# Editing an antibody Fv against a bacterial Trm112 family protein

The surface covered on the target, a bacterial Trm112 family protein, was a helix, the loop leading into it and a nearby second loop, where small nonpolar side chains lay among charged ones. The binder was an antibody Fv. All structures and binding outcomes described here were predicted by computation, and none came from an experiment.

Target sequence: MPTVAPDLVEILICPETKQPVRLMNAAELSRLNERIRGGALRNRGGGEVKQELAEALVREDGRVAYPVDDGIPVMLVEESIELG

Starting design: VH: QVQLVQSGAEVKKPGASVKVSCKASGYTFTTKDIHWVRQAPGQGLEWMGWISPTGVVANYAQKVQGRVTMTADTSTSTAYMDLRSLRSDDTAVYYCARFSDDGALDVWGQGTTVTVSS VL: DIVMTQTPLSLSVTPGQPASISCKSSQSLVSANGITYLYWYLQKPGQPPQLLIYEASNRASGVPDRFSGSGSGTDFTLKISRVEAEDVGIYYCMQSYYTRITFGQGTKVEIK

The predicted pose of the binder on its target:
Amino acid sequence: MPTVAPDLVEILICPETKQPVRLMNAAELSRLNERIRGGALRNRGGGEVKQELAEALVREDGRVAYPVDDGIPVMLVEESIELG
Amino acid sequence: QVQLVQSGAEVKKPGASVKVSCKASGYTFTTKDIHWVRQAPGQGLEWMGWISPTGVVANYAQKVQGRVTMTADTSTSTAYMDLRSLRSDDTAVYYCARFSDDGALDVWGQGTTVTVSS
Amino acid sequence: DIVMTQTPLSLSVTPGQPASISCKSSQSLVSANGITYLYWYLQKPGQPPQLLIYEASNRASGVPDRFSGSGSGTDFTLKISRVEAEDVGIYYCMQSYYTRITFGQGTKVEIK
């Protein structure tokens, strides 16, 4: 599976707040995927999040995640997931 | 009572494949990812990757990318690691381990010795 | 990848004496939420690794209180206040700050 380039992650920012993002760590990703497997998780656009993630990006403040799809960051507020 | 039980030792020729199983019991299998870690003789621990308990997503170490497939079967609570195109430097003990909510590998299988020799 | 460097690589200890193992990471293991993703394992002879310390300083269930972990950022220490015969084996530090987990090289602890 393709993975996101580290160089790309270093320059990415949240389109909403302009905060930098980083790769979600193993424990964070595992917990997010547990929520996805539990069903009923919706992204900020109201869409159901059905598919577990191999990678995700987390905003500097830890409150929002952006999915990475086949090594391609999805930097859309509507696709982002609130982390609480 | 939480247990990971692995399949038995394997002896292989270079170029062959090996598939190691890891059967979980004592917890809800679908709540935790399974990681694979190997240890060559006299060497340290080397992380190989992880598989989600549904088998849908995996992440592999760069060194084995392209040669490894990790899978899971929720109906049997079993994870699998398939390593192809074996080389002599793949000789190792292969461990499965459960990934905890705290970010640890908290439960380990007993290990599966894979020997690759001509 | 985050490089984990342990010192010493080998340690010979008189029974009942303290032991100390250092682990240094190539970058900080502390996340924005304050959690430190540093873990210690013991691999006793002929056994799989077992978790000793999670999140830098918390003992796992069943681990004796003679084991303690400390440190922050990039510098971490595992201490055994009084080494016993059952503590023989190889100790590893591990980071899970990234999805790509890495281990230190290991520290072999022996009784002399």

Residues are numbered sequentially along each chain, not by an antibody scheme. At the start, heavy-chain CDR-H1 and CDR-H2 met target Arg37 on the helix, and CDR-H2 also covered the target loop from Glu52 to Ala54. CDR-H3 and the light-chain loops gathered around target Ala26 and Ala27 at the beginning of the helix. A script chose the edits, making each variant from the incumbent, the best design so far.

## Heavy-chain Thr54Tyr and Phe99Thr

Heavy-chain Thr54 in CDR-H2 lay against target Arg37 and hydrogen-bonded to target Glu52, while heavy-chain Phe99 in CDR-H3 covered target Ala26, Ala27 and Ser30. Changing them to tyrosine and threonine greatly reduced predicted binding. No reliable pose emerged. Tyrosine may have crowded a small polar site, or threonine may have left the helix poorly covered.

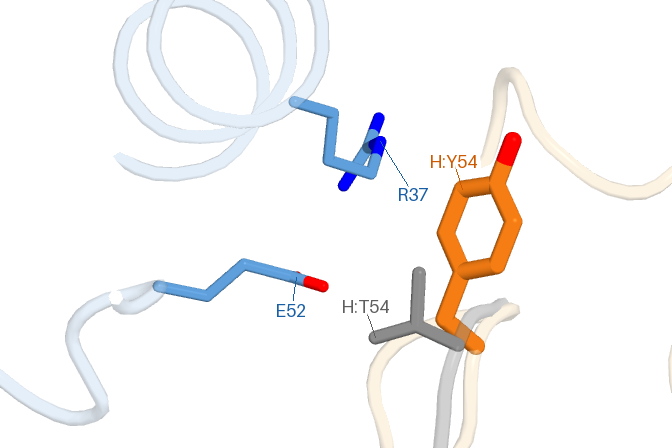
Heavy-chain Thr54Tyr is shown near target Arg37 and Glu52, with the old side chain gray, the new one orange and target residues blue. Dashes in these pictures mark polar contacts in a single prediction; only those that persist from model to model count as bonds in the text.

## Light-chain Tyr37Phe and Tyr97Val

Light-chain Tyr37 in CDR-L1 rested on target Asn25 and Ala27, and light-chain Tyr97 in CDR-L3 grazed target Arg22, Asn25 and Ala26. The edits were predicted to destabilize the complex severely, leaving its geometry uncertain. Both removed a hydroxyl near polar target residues, a possible cause, although the ring lost to valine could also have mattered.

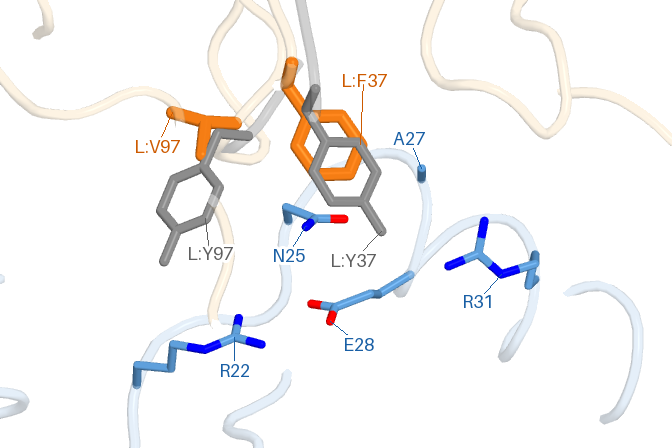
Light-chain Tyr37Phe and Tyr97Val are shown with target Arg22, Asn25, Ala27, Glu28 and Arg31.

## Heavy-chain Ala58Arg and light-chain Ser96His

Heavy-chain Ala58 in CDR-H2 brushed target Met1 and Ala54, and light-chain Ser96 in CDR-L3 skimmed target Asn25 to Ala27. Predicted binding was essentially unchanged, so the incumbent stayed.

The arginine remained peripheral, while the histidine settled against target Ala26 and Ala27. Light-chain Tyr37 gained a hydrogen bond to target Asn25 but lost its packing against target Ala27, as did heavy-chain Trp50 against target Ala54. Gains and losses may have cancelled.

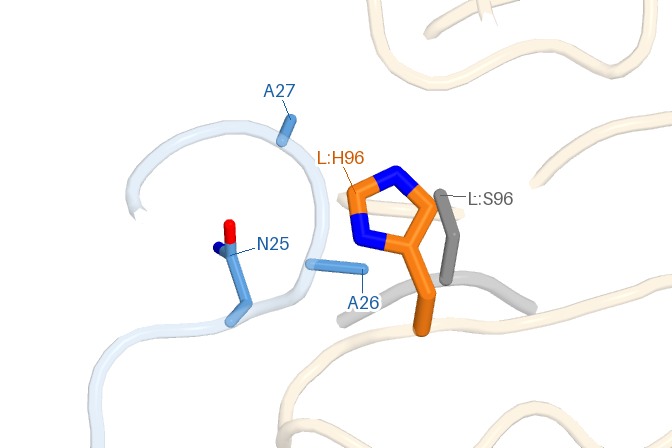
Light-chain Ser96His is shown beside target Asn25, Ala26 and Ala27.

## Heavy-chain Asp33Ser, Ser52Arg and Val56Arg

Heavy-chain Asp33 in CDR-H1 formed a salt bridge with target Arg37. In CDR-H2, heavy-chain Ser52 hydrogen-bonded to target Glu52, and heavy-chain Val56 lightly touched target Gln51 and Glu52. Predicted binding was sharply reduced, and the Fv could not be placed with confidence. Removing an acid and adding arginines may have made the surroundings of target Arg37 too positive and too crowded.

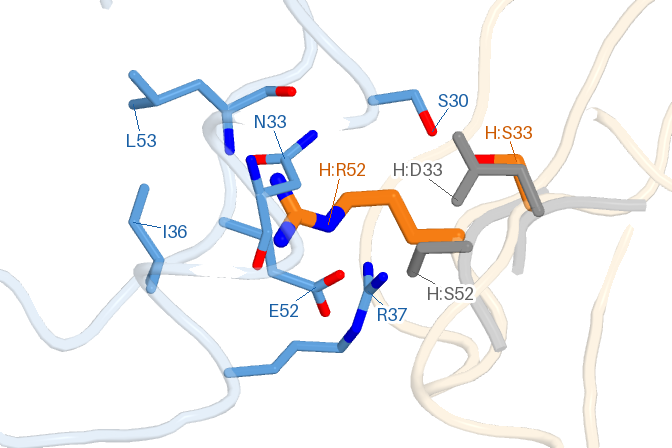
Heavy-chain Ser52Arg and Asp33Ser are laid onto the incumbent's pose near target Ser30, Arg37 and Glu52.

## Heavy-chain Val56Ala and light-chain Tyr98Thr

Both edits shortened peripheral side chains: heavy-chain Val56 grazed target Gln51 and Glu52, and light-chain Tyr98 in CDR-L3 grazed target Asn25 and Ala26. Predicted binding improved greatly, and this variant became the incumbent.

The alanine sat against target Glu52, while the threonine kept the same light contacts. Packing was lost between heavy-chain Trp50 and target Ala54, and between light-chain Tyr37 and target Ala27. Less bulk may have let the loops settle, but the contacts did not explain so large a gain.

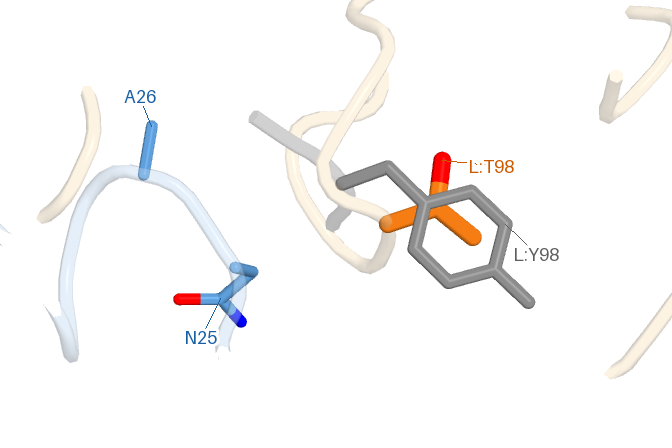
Light-chain Tyr98Thr is shown with target Asn25 and Ala26.

## Heavy-chain Thr31Ile and Asp33Ser

In the new incumbent, heavy-chain Thr31 in CDR-H1 only brushed target Glu34 and Arg37, and heavy-chain Asp33 only brushed target Ser30 and Arg37. The pair of edits was predicted to destabilize the complex strongly.

The isoleucine made a backbone hydrogen bond with target Arg37, and light-chain Tyr37 regained target Ala27, but the serine had no lasting contact. An acid near target Arg37 may have helped even without a steady salt bridge.

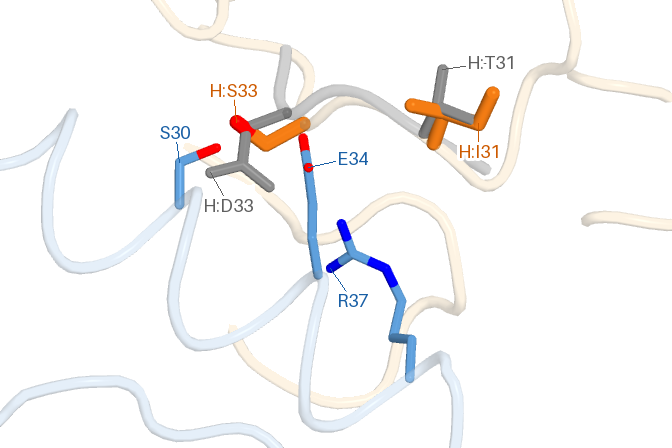
Heavy-chain Thr31Ile and Asp33Ser are shown with target Ser30, Glu34 and Arg37.

## Heavy-chain Trp50Val, Ala58Val and Asp101Trp

Heavy-chain Trp50 in CDR-H2 leaned on target Leu29, and heavy-chain Ala58 skimmed target Ala54. Heavy-chain Asp101 in CDR-H3 made a backbone hydrogen bond with target Arg31, close to the like charge of target Glu34. Predicted binding was much reduced, with no dependable pose. Any relief of repulsion was perhaps outweighed by lost nonpolar packing or new bulk against the helix.

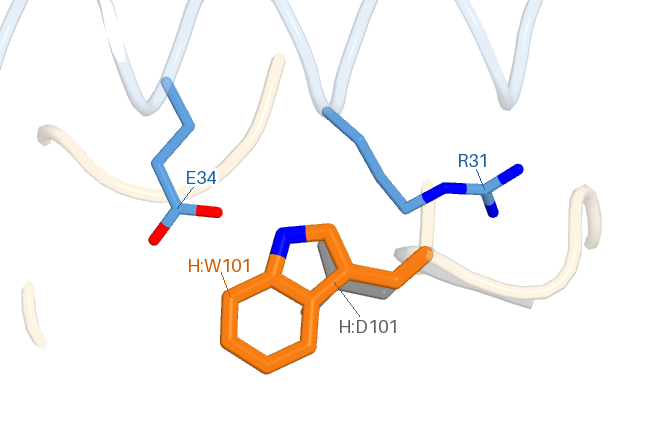
Heavy-chain Asp101Trp is shown beside target Arg31 and Glu34.

## Heavy-chain Phe99Pro and light-chain Tyr97Phe

Heavy-chain Phe99 covered target Ala26, Ala27 and Ser30, while light-chain Tyr97 just reached target Asn25. A large reduction in predicted binding followed.

The proline made no steady contact, and the new phenylalanine only grazed target Arg22, Leu23 and Asn25. Target Glu34 gained packing from heavy-chain Thr31 and was no longer close to heavy-chain Asp101. Uncovering the helix, perhaps with a distorted CDR-H3, seemed the likeliest cost.

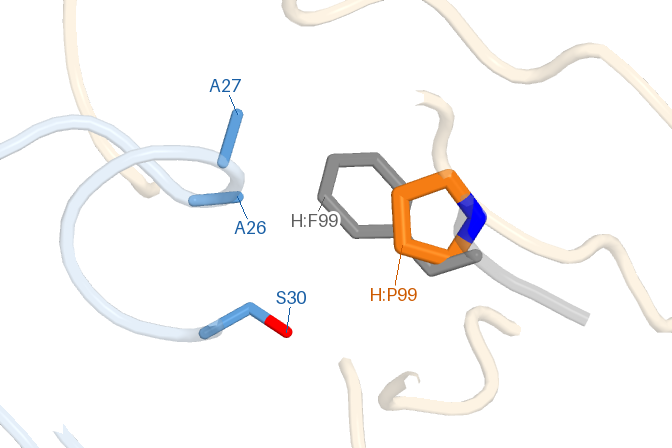
Heavy-chain Phe99Pro is shown with target Ala26, Ala27 and Ser30.

## Heavy-chain Ser52Lys and Pro53Asp

Heavy-chain Ser52 hydrogen-bonded to target Glu52, and its CDR-H2 neighbour Pro53 lay against target Arg37. Placing an opposite charge by each target residue was predicted to destabilize the complex greatly. No trustworthy arrangement was found. The short hydroxyl side chain and the rigid proline may have mattered more than nominal charge pairing.

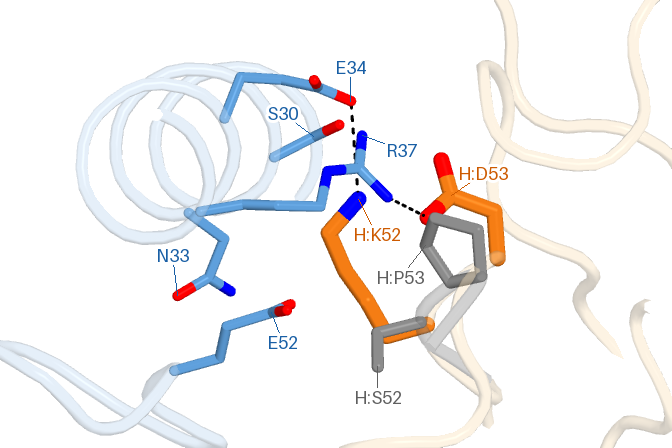
Heavy-chain Ser52Lys and Pro53Asp are shown near target Asn33, Arg37 and Glu52.

## Heavy-chain Asp33Ser and Phe99Tyr

Heavy-chain Asp33 lightly touched target Ser30 and Arg37, and heavy-chain Phe99 lay over target Ala26, Ala27 and Ser30. Predicted binding was again greatly reduced, and the pose was unresolved. Every variant carrying Asp33Ser had fared badly, which cast suspicion on that edit, but it never appeared alone. The added tyrosine hydroxyl might also have fitted poorly.

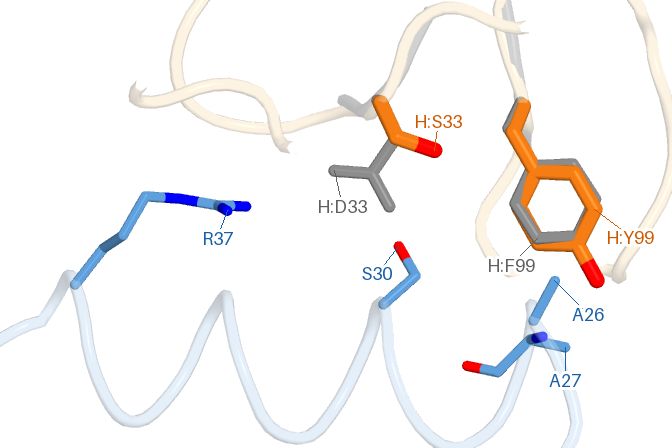
Heavy-chain Phe99Tyr and Asp33Ser are laid onto the incumbent's pose with target Ala26, Ala27, Ser30 and Arg37.

## Heavy-chain Phe99Leu and light-chain Ile35Thr

Heavy-chain Phe99, still on target Ala26, Ala27 and Ser30, became leucine, and light-chain Ile35 in CDR-L1, which had no steady target contact, became threonine. The edits were predicted to stabilize the complex, and both were carried forward.

The leucine packed against target Ala26 alone, and the threonine stayed off the target. An aliphatic side chain apparently sufficed at the helix, and threonine may have suited an exposed site, but the contacts did not explain the gain.

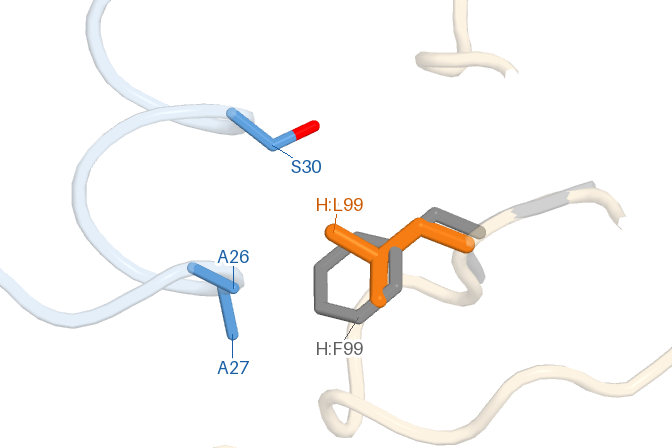
Heavy-chain Phe99Leu is shown with target Ala26, Ala27 and Ser30.

## Heavy-chain Ala58Ser with light-chain Thr99Ala and Ile101Leu

Heavy-chain Ala58 grazed target Met1 and Ala54. In CDR-L3, light-chain Thr99 skimmed target Met24 to Ala26, and light-chain Ile101 made no lasting contact. Predicted binding improved, making this variant the incumbent.

The serine still brushed target Ala54, the alanine kept the threonine's faint contacts, and the leucine just reached target Ala26. A subtly better fit was possible, though no single edit could be credited.

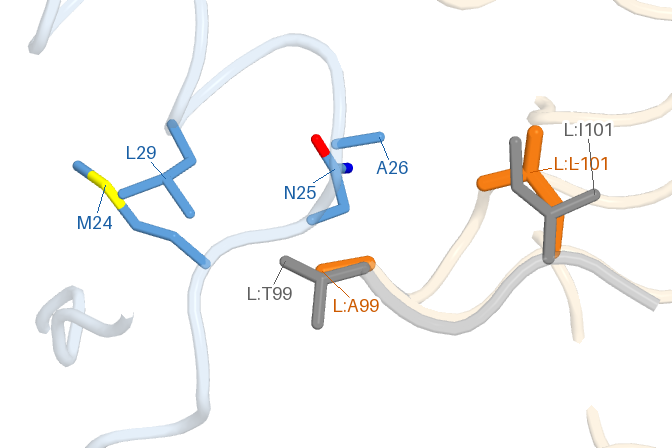
Light-chain Thr99Ala and Ile101Leu are shown with target Met24, Asn25, Ala26 and Leu29.

## Heavy-chain Ala56Val with light-chain Ser31Thr and Ala99Thr

Heavy-chain Ala56 rested on target Glu52, light-chain Ser31 in CDR-L1 brushed target Arg22, and light-chain Ala99 skimmed target Met24 to Ala26. The edits left predicted binding about the same and were not kept.

The valine stayed against target Glu52, while light-chain Thr31, Thr99 and Ala32 packed against target Arg22, Asn25 and Glu60, respectively. Extra contact with these polar, probably exposed residues seemed to be worth little.

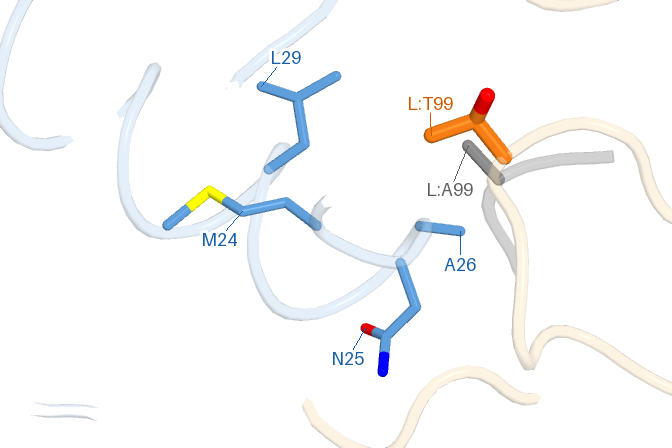
Light-chain Ala99Thr is shown with target Met24, Asn25, Ala26 and Leu29.

## Heavy-chain Ala56Val and light-chain Ala32Gly

Heavy-chain Ala56 lay against target Glu52, and light-chain Ala32 in CDR-L1 just reached target Glu60. Predicted binding was effectively unchanged, and the incumbent held.

The valine only grazed target Glu52, and the glycine had no steady contact. Valine had now returned twice without evident cost, hinting that light-chain Tyr98Thr contributed more to the earlier gain, although accompanying edits left this uncertain.

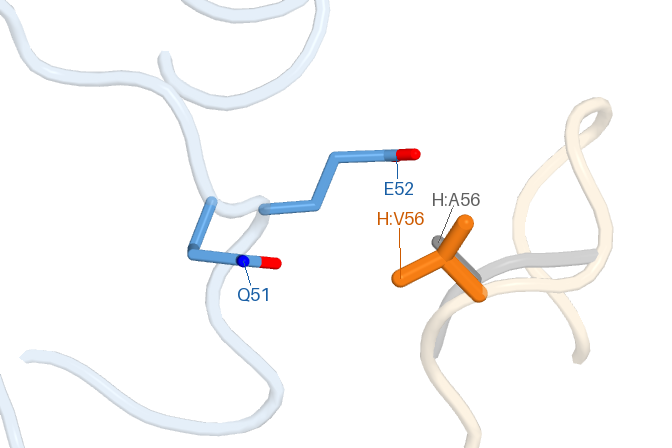
Heavy-chain Ala56Val is shown beside target Gln51 and Glu52.

## Heavy-chain Thr30Glu and Ser52Asp

Heavy-chain Thr30 in CDR-H1 made a backbone hydrogen bond with target Arg37, and heavy-chain Ser52 hydrogen-bonded to target Glu52. Introducing acids was predicted to destabilize the complex severely, and no credible pose remained. Aspartate may have repelled target Glu52. Since variants with arginine or lysine there also fared badly, the position probably favored a small, neutral hydrogen-bond donor.

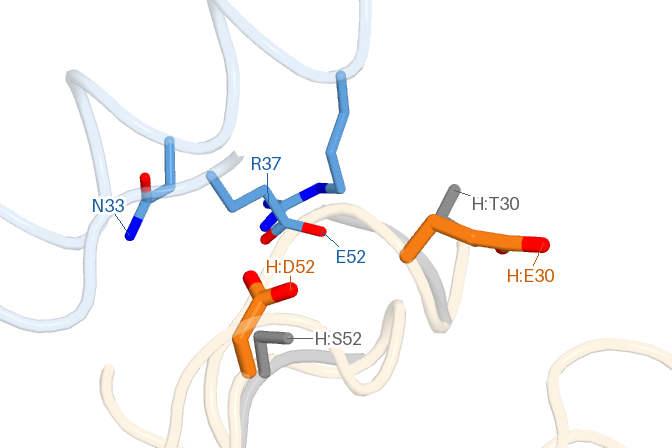
Heavy-chain Ser52Asp and Thr30Glu are laid onto the incumbent's pose near target Asn33, Arg37 and Glu52.

## Light-chain Ala32Ser, Asn33Asp and Thr98Gln

Light-chain Ala32 brushed target Glu60, its CDR-L1 neighbour Asn33 had no steady contact, and light-chain Thr98 grazed target Asn25 and Ala26. Predicted binding scarcely moved, so the incumbent was retained.

The serine hydrogen-bonded to the backbone of target Glu60, the aspartate stayed clear, and the glutamine kept the same faint contacts. A hydrogen bond at the rim may have offered little over one to water.

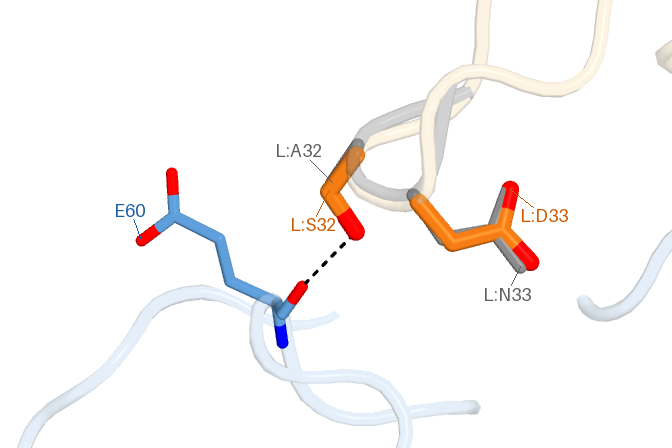
Light-chain Ala32Ser and Asn33Asp are shown with target Glu60.

## Heavy-chain Pro53Asp and Asn59Ile

In CDR-H2, heavy-chain Pro53 lay against target Arg37, and heavy-chain Asn59 hydrogen-bonded to the backbone of target Ala54. With these edits, predicted binding was greatly reduced.

The aspartate formed a salt bridge with target Arg37 but also sat near the like charge of target Glu52. The isoleucine packed against target Ala54 without the hydrogen bond, and heavy-chain Trp50 lost its packing against target Leu29. These costs plausibly outweighed both the salt bridge and the separation of heavy-chain Asp101 from target Glu34.

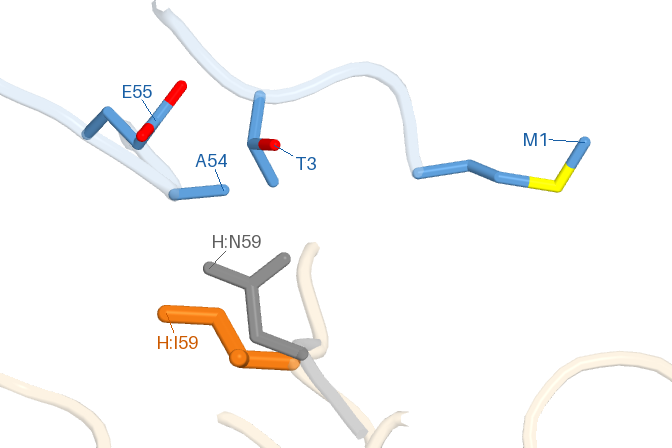
Heavy-chain Asn59Ile is shown with target Met1, Thr3, Ala54 and Glu55.

## The final design

The best design was the variant that introduced heavy-chain Ala58Ser with light-chain Thr99Ala and Ile101Leu. It also inherited heavy-chain Val56Ala and Phe99Leu, and light-chain Ile35Thr and Tyr98Thr. Its predicted binding was greatly improved over the start, and its interface was modelled with confidence.

Final design: VH: QVQLVQSGAEVKKPGASVKVSCKASGYTFTTKDIHWVRQAPGQGLEWMGWISPTGAVSNYAQKVQGRVTMTADTSTSTAYMDLRSLRSDDTAVYYCARLSDDGALDVWGQGTTVTVSS VL: DIVMTQTPLSLSVTPGQPASISCKSSQSLVSANGTTYLYWYLQKPGQPPQLLIYEASNRASGVPDRFSGSGSGTDFTLKISRVEAEDVGIYYCMQSYTARLTFGQGTKVEIK

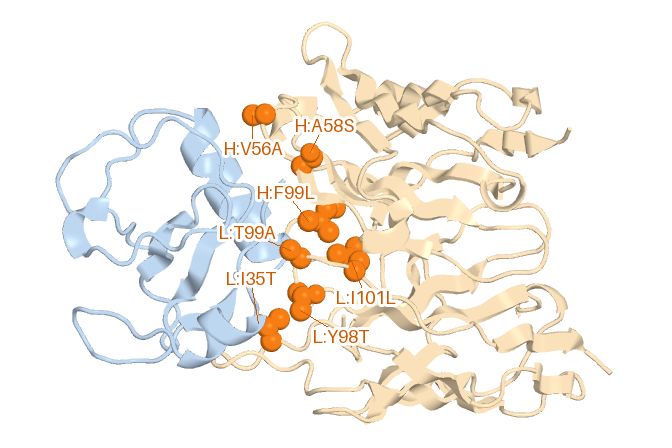
The final complex is shown with the target pale blue, the binder pale orange and side chains differing from the start as orange spheres.

## What the predictions favored

The heavy-chain loops carried most of the modelled interface. The predictions favored small hydroxyl side chains at heavy-chain Ser52 and Thr54 for target Glu52. Around target Arg37, they favored heavy-chain Pro53 and the backbone hydrogen bond of heavy-chain Thr30, with acidic heavy-chain Asp33 retained nearby. Nonpolar heavy-chain Trp50, Val57 and Leu99 covered target Leu29, the Glu52 to Ala54 loop and Ala26, respectively. Heavy-chain Asn59 and Asp101 and light-chain Tyr37 supplied hydrogen bonds to target Ala54, Arg31 and Asn25.

Because edits came in groups, these preferences remained inferences. The predictions argued against charge or bulk at heavy-chain positions 52 to 54, against removing heavy-chain Asp33, and against threonine, proline or tyrosine at heavy-chain position 99. They favored keeping the polar core intact and making modest, mostly size-reducing or conservative edits around it, while extra contacts at the rim brought no evident gain.